Engineer: A phenylalanine on a strand of the target has several binder side chains gathered around it. The target is the tRNA 5-methylaminomethyl-2-thiouridine biosynthesis bifunctional protein MnmC, possibly just one domain.

Target sequence: MTLKRKIITTADGSSSIQIEDWDEQYHSKHGAIQEAQHVFIQNGLNKIQKNKNTLSILEIGFGTGLNCFLTLIEAQKYPIKIEYTGIEKYPVTQEEWETLNYLNQIEDHSIFKKEYEMLFHKDWESFQFITPSFSLLKKRMDFFDIPYDTQYDLIYFDAFGFRVQPDLWNQQMFDHMYQLTAQNGILVTYAAKGSVRRAMIQAGFKVERLPGPPGKREMLRAQKITL

Starting nanobody: EVQLVESGGGLVQPGGSLTLSCAASGFTIRDNAFAWYRQAPGKKRELVAGIFTNGTTSYMDSVKGRFTISRDNAKNSVYLQMNSLRAEDTAVYYCATENASAKPGDEGDWLLWGQGTLVTVSS

The two are predicted to dock like this:
């Protein structure tokens, strides 16, 4: 029996794709994992200077928690603690999370099954200790409303793409991200559009164009330089 | 040697205020997240407020706007300012953080807890 794909537009103007073909669903999940590994893990977490015992991470677009889970796994390689803040305006439903379950496609999944489920099932708005070295705060809020009273060492910028929500990729957003970035902190994103790069530069970041994940030529990494 | 000691509990009338303190000894708090939990008689322990090393805070809904968690790395202490206290705030309050000596298989035992301080809100 073949699952069929259709596009569903929600009331807020975002788009969702229900995968109708099982083979397409499987390949879509693997592509998402490969993209997350390349952009956020390899070029973010693994490249940030670890001169502190605790690393503060902010994710714009928490989604299903895939980047968070991959971060939890990869962070085991370092003698650091992670304080992870995930921001989402429209959290995924239980049904969507179950449909987009990435657990089976991740090499060490059996070891971290409990943690994978905790990342989704733990309450929003109240931080939770997940492991001795990893704590999670999920906040339901508009990305523009994140207060400036704290700063983050590493920002995963994983909002919906420019074509779907161009307002999330404007100058005001990257001025906002600059304020939220700690000194010597970095922001990583899959987007490489020239207007996005220029907005990051104008906000004050030093910006690198890096090789992109499979299927994309480039990604961006921005850094707040200490003078 | 490594321990958390809560203080500042007591009897207070509804609408009153208290400041709870959590003093850490045997380690520095700079690299630790902290949380305040409470447990009322006959009820399960619940998370009240939390604070990350970068100052990010979170609160349970029923205390938002009334309670403020803060940290002072120089005094090696975490605080809970409790204002506009209500009868339902009556509980033993505990501070907690990651236990550096915790083993993965110890489930909930990997948190370091204080012994608690009693808050009673009664006329």

How do they meet?

Analyst: That is the target's Phe129, contacted by CDR1 and CDR3, while CDR2 covers the target's Glu83, Phe127 and Leu137. Numbering is sequential along each chain. All structures and binding outcomes here are predicted, not measured.

Engineer: What does T53K/T56V do in CDR2?

Analyst: Computed binding drops sharply. The binder's Thr53 hydrogen-bonds to target Glu83 through both backbone and side chain, and its Thr56 bonds to target Thr150. Both hydroxyls disappear, which may explain the drop, but the variant cannot be placed reliably.

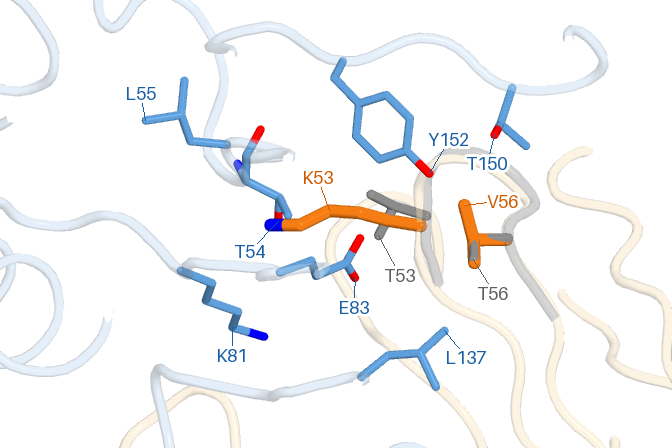
T53K/T56V overlaid on the starting pose near target Glu83 and Thr150, with old side chains gray, new ones orange and target residues blue. The close-ups each come from a single predicted structure, whose polar contacts are dashed; the text goes by what most predictions agree on, which may be fewer bonds.

Engineer: And E98P/A102G in CDR3?

Analyst: Computed binding goes up, making this the current lead. Pro98 rests against target Phe129 and Pro132 as glutamate did, while Gly102 gives up a faint contact with Pro132. An uncharged ring may suit that nonpolar patch better, though the two replacements are not separated.

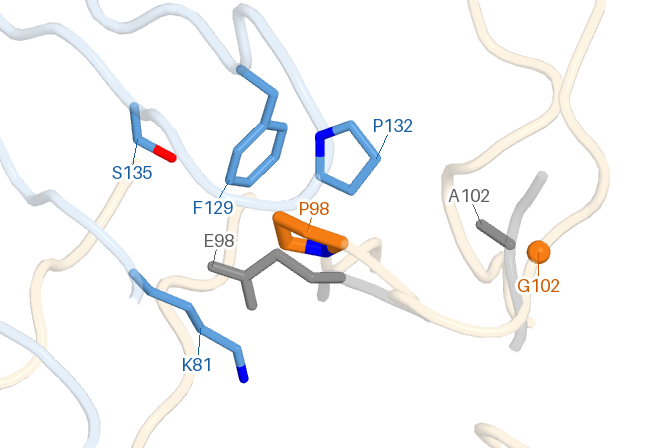
E98P/A102G beside target Phe129 and Pro132.

Engineer: What about T56S/T97S?

Analyst: The pair is computed to be strongly unfavorable. Ser56 still brushes target Thr150 and Tyr152 but no longer Thr85 or Leu137, and position 97 loses its light touch on target Phe129. Such small changes do not explain so large a fall.

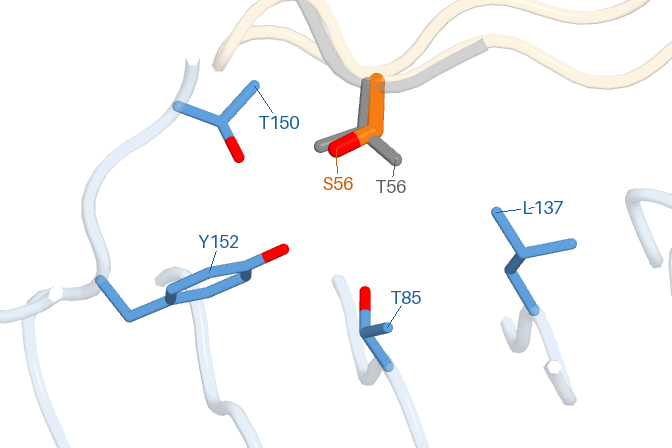
T56S near target Thr85, Leu137, Thr150 and Tyr152.

Engineer: How does F52W/N54L fare in CDR2?

Analyst: Computed binding goes down. Trp52 keeps phenylalanine's partners, adding contact with target Tyr84 and a hydrogen bond to target Ser135. Leu54, however, cannot make asparagine's bond to the backbone of target Gln151, and CDR1 loses bonds to target Thr54 and Lys81. Those losses may outweigh the gains.

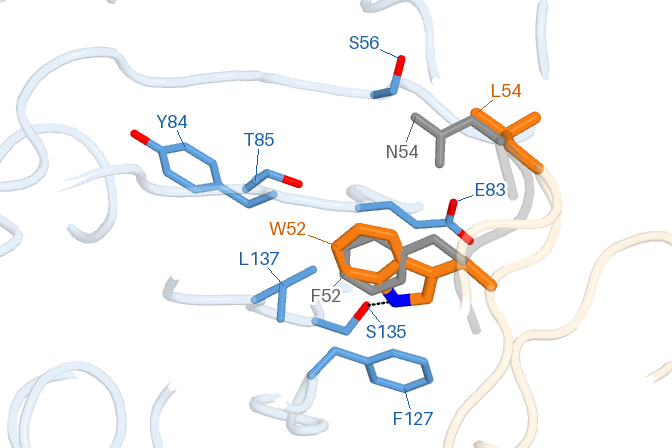
F52W/N54L among target Glu83, Tyr84, Phe127 and Ser135.

Engineer: What happens with T53K/T56M?

Analyst: There is a steep fall in computed binding, with no dependable pose. Thr56 only grazes the target in the current lead, whereas Thr53 is bonded to target Glu83. Lysine offers a complementary charge, but may be too long to reproduce that close fit.

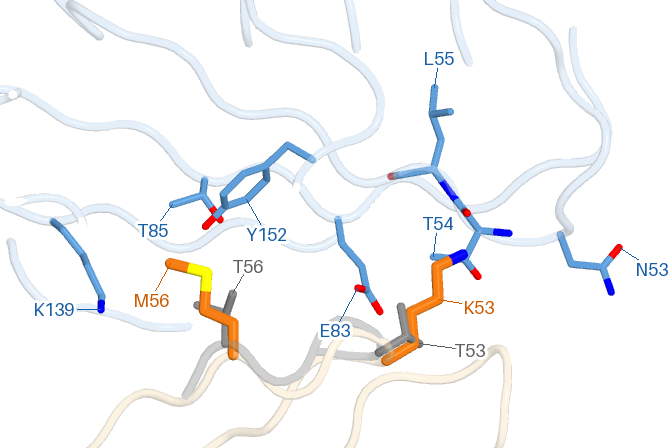
T53K/T56M overlaid on the lead's pose near target Glu83 and Tyr152.

Engineer: And G55N/S58L, also in CDR2?

Analyst: This is computed to be highly unfavorable. In the lead, Gly55 skims target Thr150 and Ser58 lies against target Leu137. Larger residues might crowd the loop or alter its turn, but the variant's placement is too uncertain to tell.

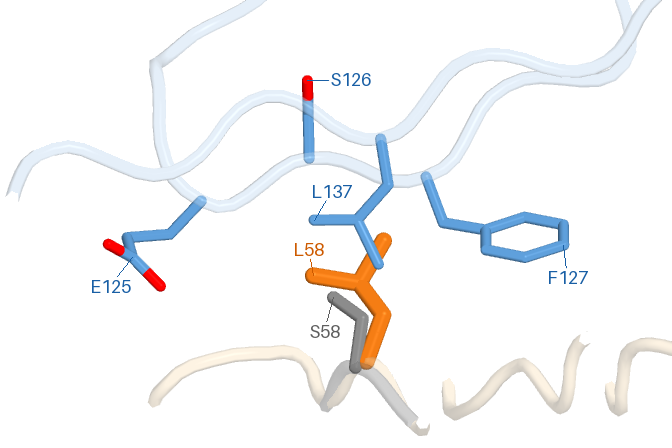
S58L overlaid on the lead's pose near target Phe127 and Leu137.

Engineer: What comes of T56S/W110L?

Analyst: It is computed to be favorable and becomes the current lead, retaining E98P/A102G. Ser56 trades threonine's loose contacts for a hydrogen bond to target Tyr152. In CDR3, Leu110 keeps tryptophan's packing against target Phe129, Thr131 and Pro132, losing Ile130. A smaller hydrophobic side chain seems sufficient there, though either replacement could supply the gain.

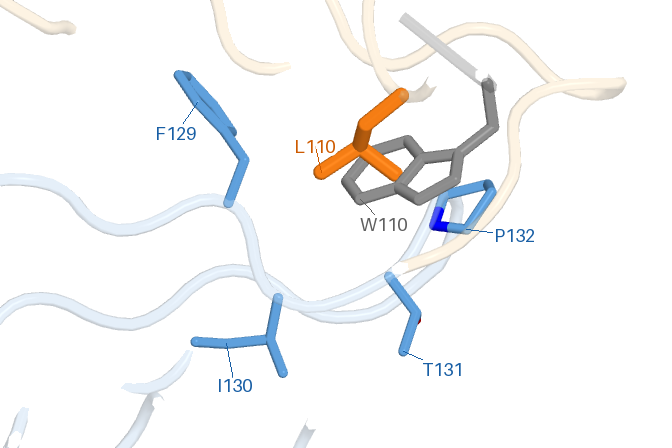
W110L beside target Phe129, Ile130, Thr131 and Pro132.

Engineer: How about G50I/T53K?

Analyst: Computed binding falls a long way, and no trustworthy pose emerges. Isoleucine adds bulk where Gly50 just reaches target Phe127, and lysine again removes the hydroxyl that bonds to target Glu83. Every Lys53 variant fares badly, which casts suspicion on it, although it never appears alone.

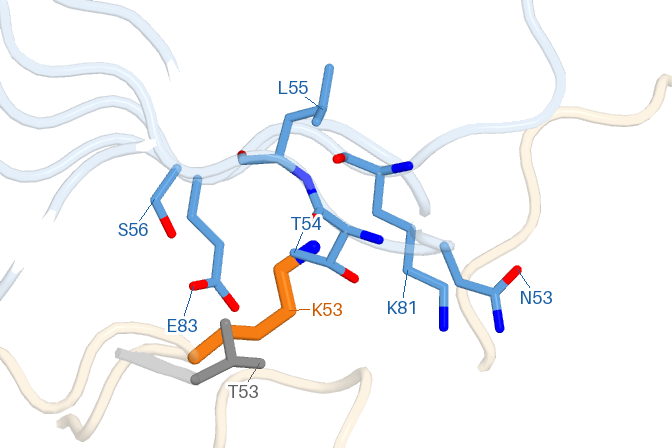
T53K overlaid on the lead's pose near target Lys81 and Glu83.

Engineer: What does A35I/F52T give?

Analyst: A large decrease in computed binding. In CDR1, Ile35 adds target Phe127 to alanine's contact with Phe129. Thr52 keeps target Glu83 and Phe127 but loses Ser135, Leu136 and Leu137, and the binder's framework residues Tyr37 and Leu47 lose their packing. Threonine is probably too small to span those strands, and isoleucine may also disturb the fit.

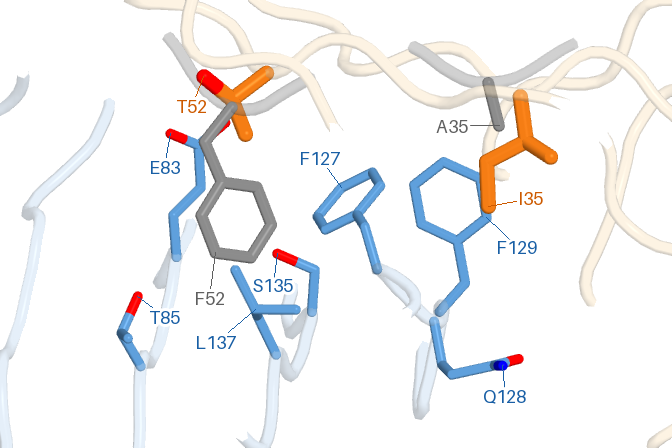
A35I/F52T near target Phe127, Phe129, Ser135 and Leu137.

Engineer: And S56W/E107D?

Analyst: Computed binding declines. Trp56 exchanges the hydrogen bond to target Tyr152 for packing against Phe127, Leu137, Lys139, Pro147 and Thr150. In CDR3, Asp107 forms a salt bridge with target Lys114, where glutamate had no stable partner. The added contacts do not explain the decline; losing the bond or accommodating the large ring might.

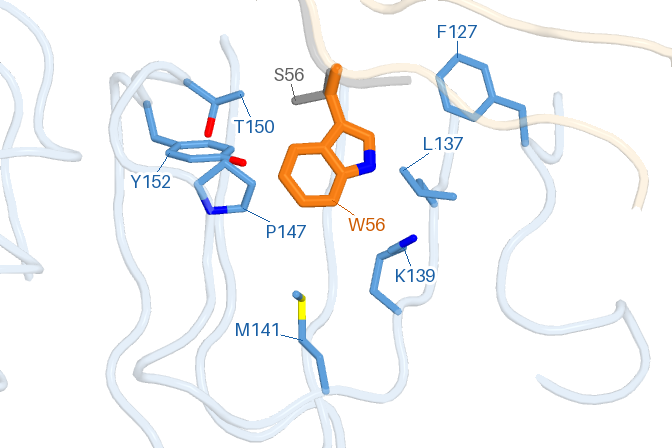
S56W among target Phe127, Leu137, Lys139 and Tyr152.

Engineer: Where does P98Y/G102I land?

Analyst: Far below the current lead in computed binding, without a reliable pose. Pro98 sits against target Phe129 and Pro132, and Gly102 grazes the latter. Both replacements add bulk and change backbone freedom, so CDR3 may no longer fit this patch.

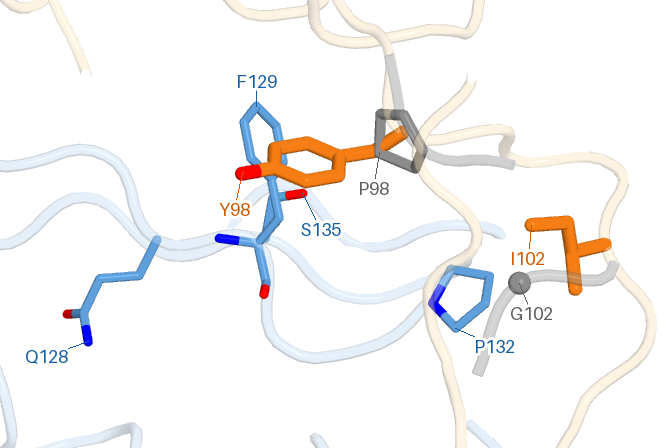
P98Y/G102I overlaid on the lead's pose near target Phe129 and Pro132.

Engineer: What about I51R/N54S in CDR2?

Analyst: Computed binding goes down markedly. Arg51, like isoleucine, hardly meets target Phe127. Ser54 makes a backbone hydrogen bond to target Glu83 in place of asparagine's bond to Gln151. That swap may be costly, or arginine may disrupt a position that usually faces the nanobody's core.

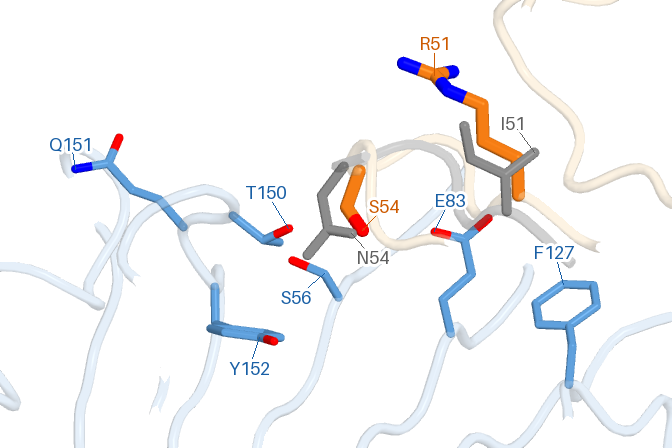
I51R/N54S near target Glu83, Phe127 and Gln151.

Engineer: And S56T/T57A?

Analyst: Computed binding is essentially unchanged, so the lead stays. Thr56 keeps serine's bond to target Tyr152, and Ala57 retains light contacts with target Phe127, Leu137 and Lys139. Either small hydroxyl residue appears acceptable at 56.

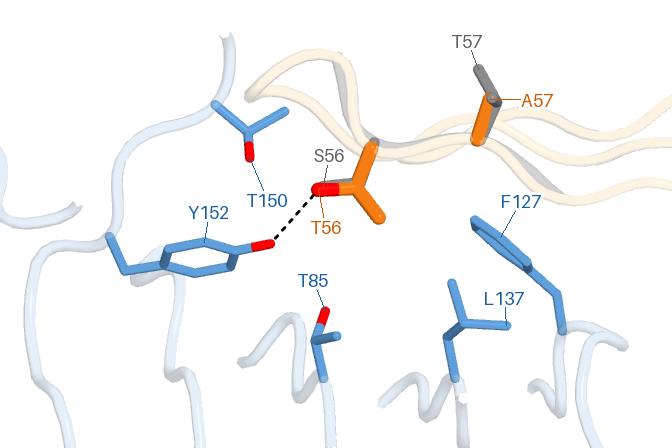
S56T/T57A near target Phe127, Leu137 and Tyr152.

Engineer: How does P98N/A100Y compare?

Analyst: It is computed to be very unfavorable. Asn98 keeps target Phe129 and bonds to Ser135, but loses Pro132. Tyr100 brushes target Lys81 where alanine brushed Pro132, and the binder's Tyr37 and Ser58 lose packing. Proline's shape may matter more than an extra hydrogen bond, though tyrosine could share the blame.

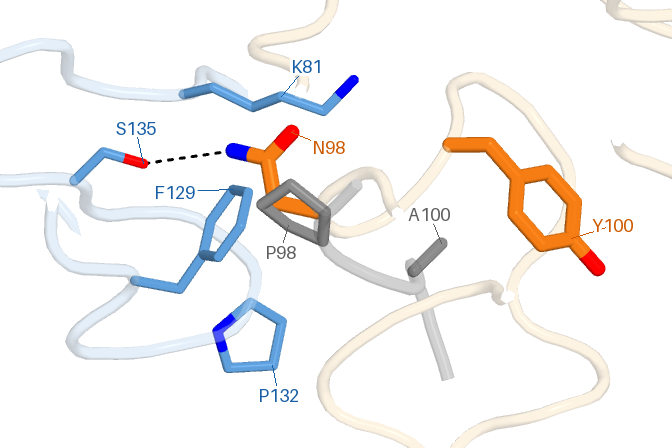
P98N/A100Y near target Lys81, Phe129, Pro132 and Ser135.

Engineer: What follows from T53S/S58G?

Analyst: Computed binding holds about level, and neither replacement is kept. Ser53 loses threonine's packing against target Glu83 but preserves the hydrogen bonds, suggesting that the hydroxyl matters more than the methyl. Gly58 loosens contact with target Phe127, perhaps offset by new backbone bonds from the binder to target Lys81 and Lys139.

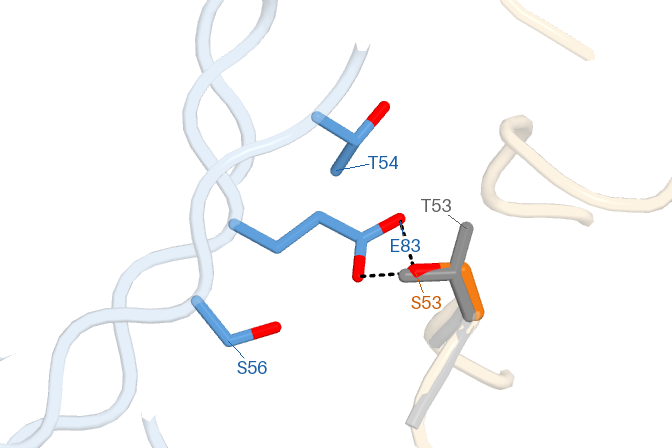
T53S beside target Thr54, Ser56 and Glu83.

Engineer: And T57L/L110Y?

Analyst: Computed binding drops heavily. Leu57 makes the same glancing contacts as threonine. Tyr110 stays against target Thr131 and Pro132 but loses leucine's contact with Phe129. That loss is a plausible cause, although an effect of Leu57 cannot be excluded.

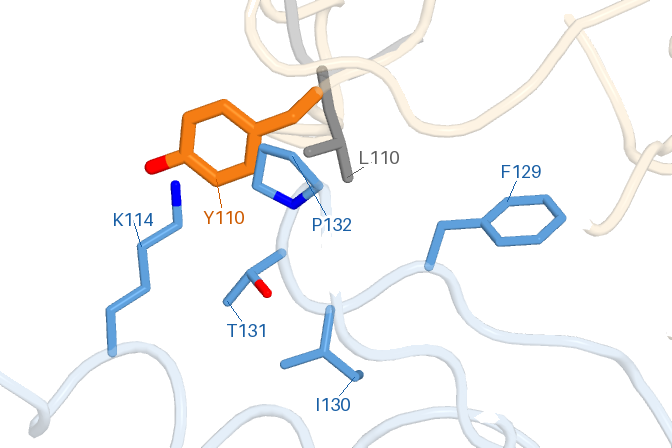
L110Y near target Phe129, Thr131 and Pro132.

Engineer: Which design ranks highest overall?

Analyst: The one carrying T56S/E98P/A102G/W110L, with computed binding far above the start and a confidently predicted interface.

Its sequence: EVQLVESGGGLVQPGGSLTLSCAASGFTIRDNAFAWYRQAPGKKRELVAGIFTNGSTSYMDSVKGRFTISRDNAKNSVYLQMNSLRAEDTAVYYCATPNASGKPGDEGDLLLWGQGTLVTVSS

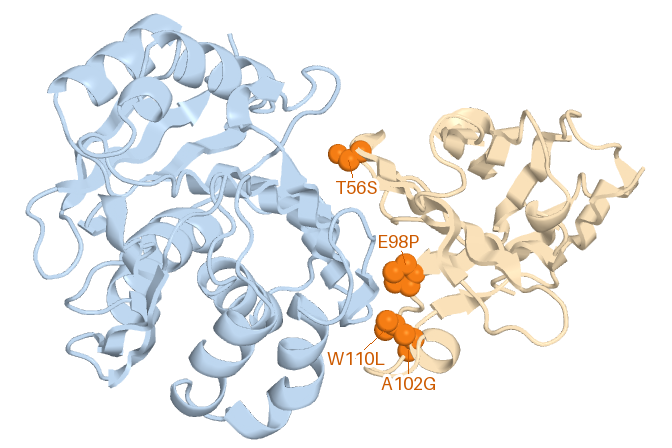
The whole final complex, with the target pale blue, the binder pale orange and side chains that differ from the start as orange spheres.

Engineer: What does this target want from a binder?

Analyst: The predictions favor compact nonpolar cover for target Phe129 and Pro132. The binder's Pro98 and Leu110 reach both, while its Ala35, Tyr37 and Leu111 surround the phenylalanine. In CDR2, they favor Phe52 spanning target Phe127 and Leu137, with short polar residues nearby: threonine or serine at 53 for target Glu83, asparagine at 54 for the backbone of target Gln151, and serine or threonine at 56 for target Tyr152. The binder's Asp31 and Asn32 add hydrogen bonds to target Asn53 and Lys81.

Because the replacements come in pairs, individual preferences remain inferences. With that caution, the predictions argue against lysine at binder position 53, a small residue at 52, tyrosine at 98 or 110, and extra bulk at 50, 55, 56 or 58. They favor preserving the close hydrogen bonds and nonpolar fit over simply adding contacts.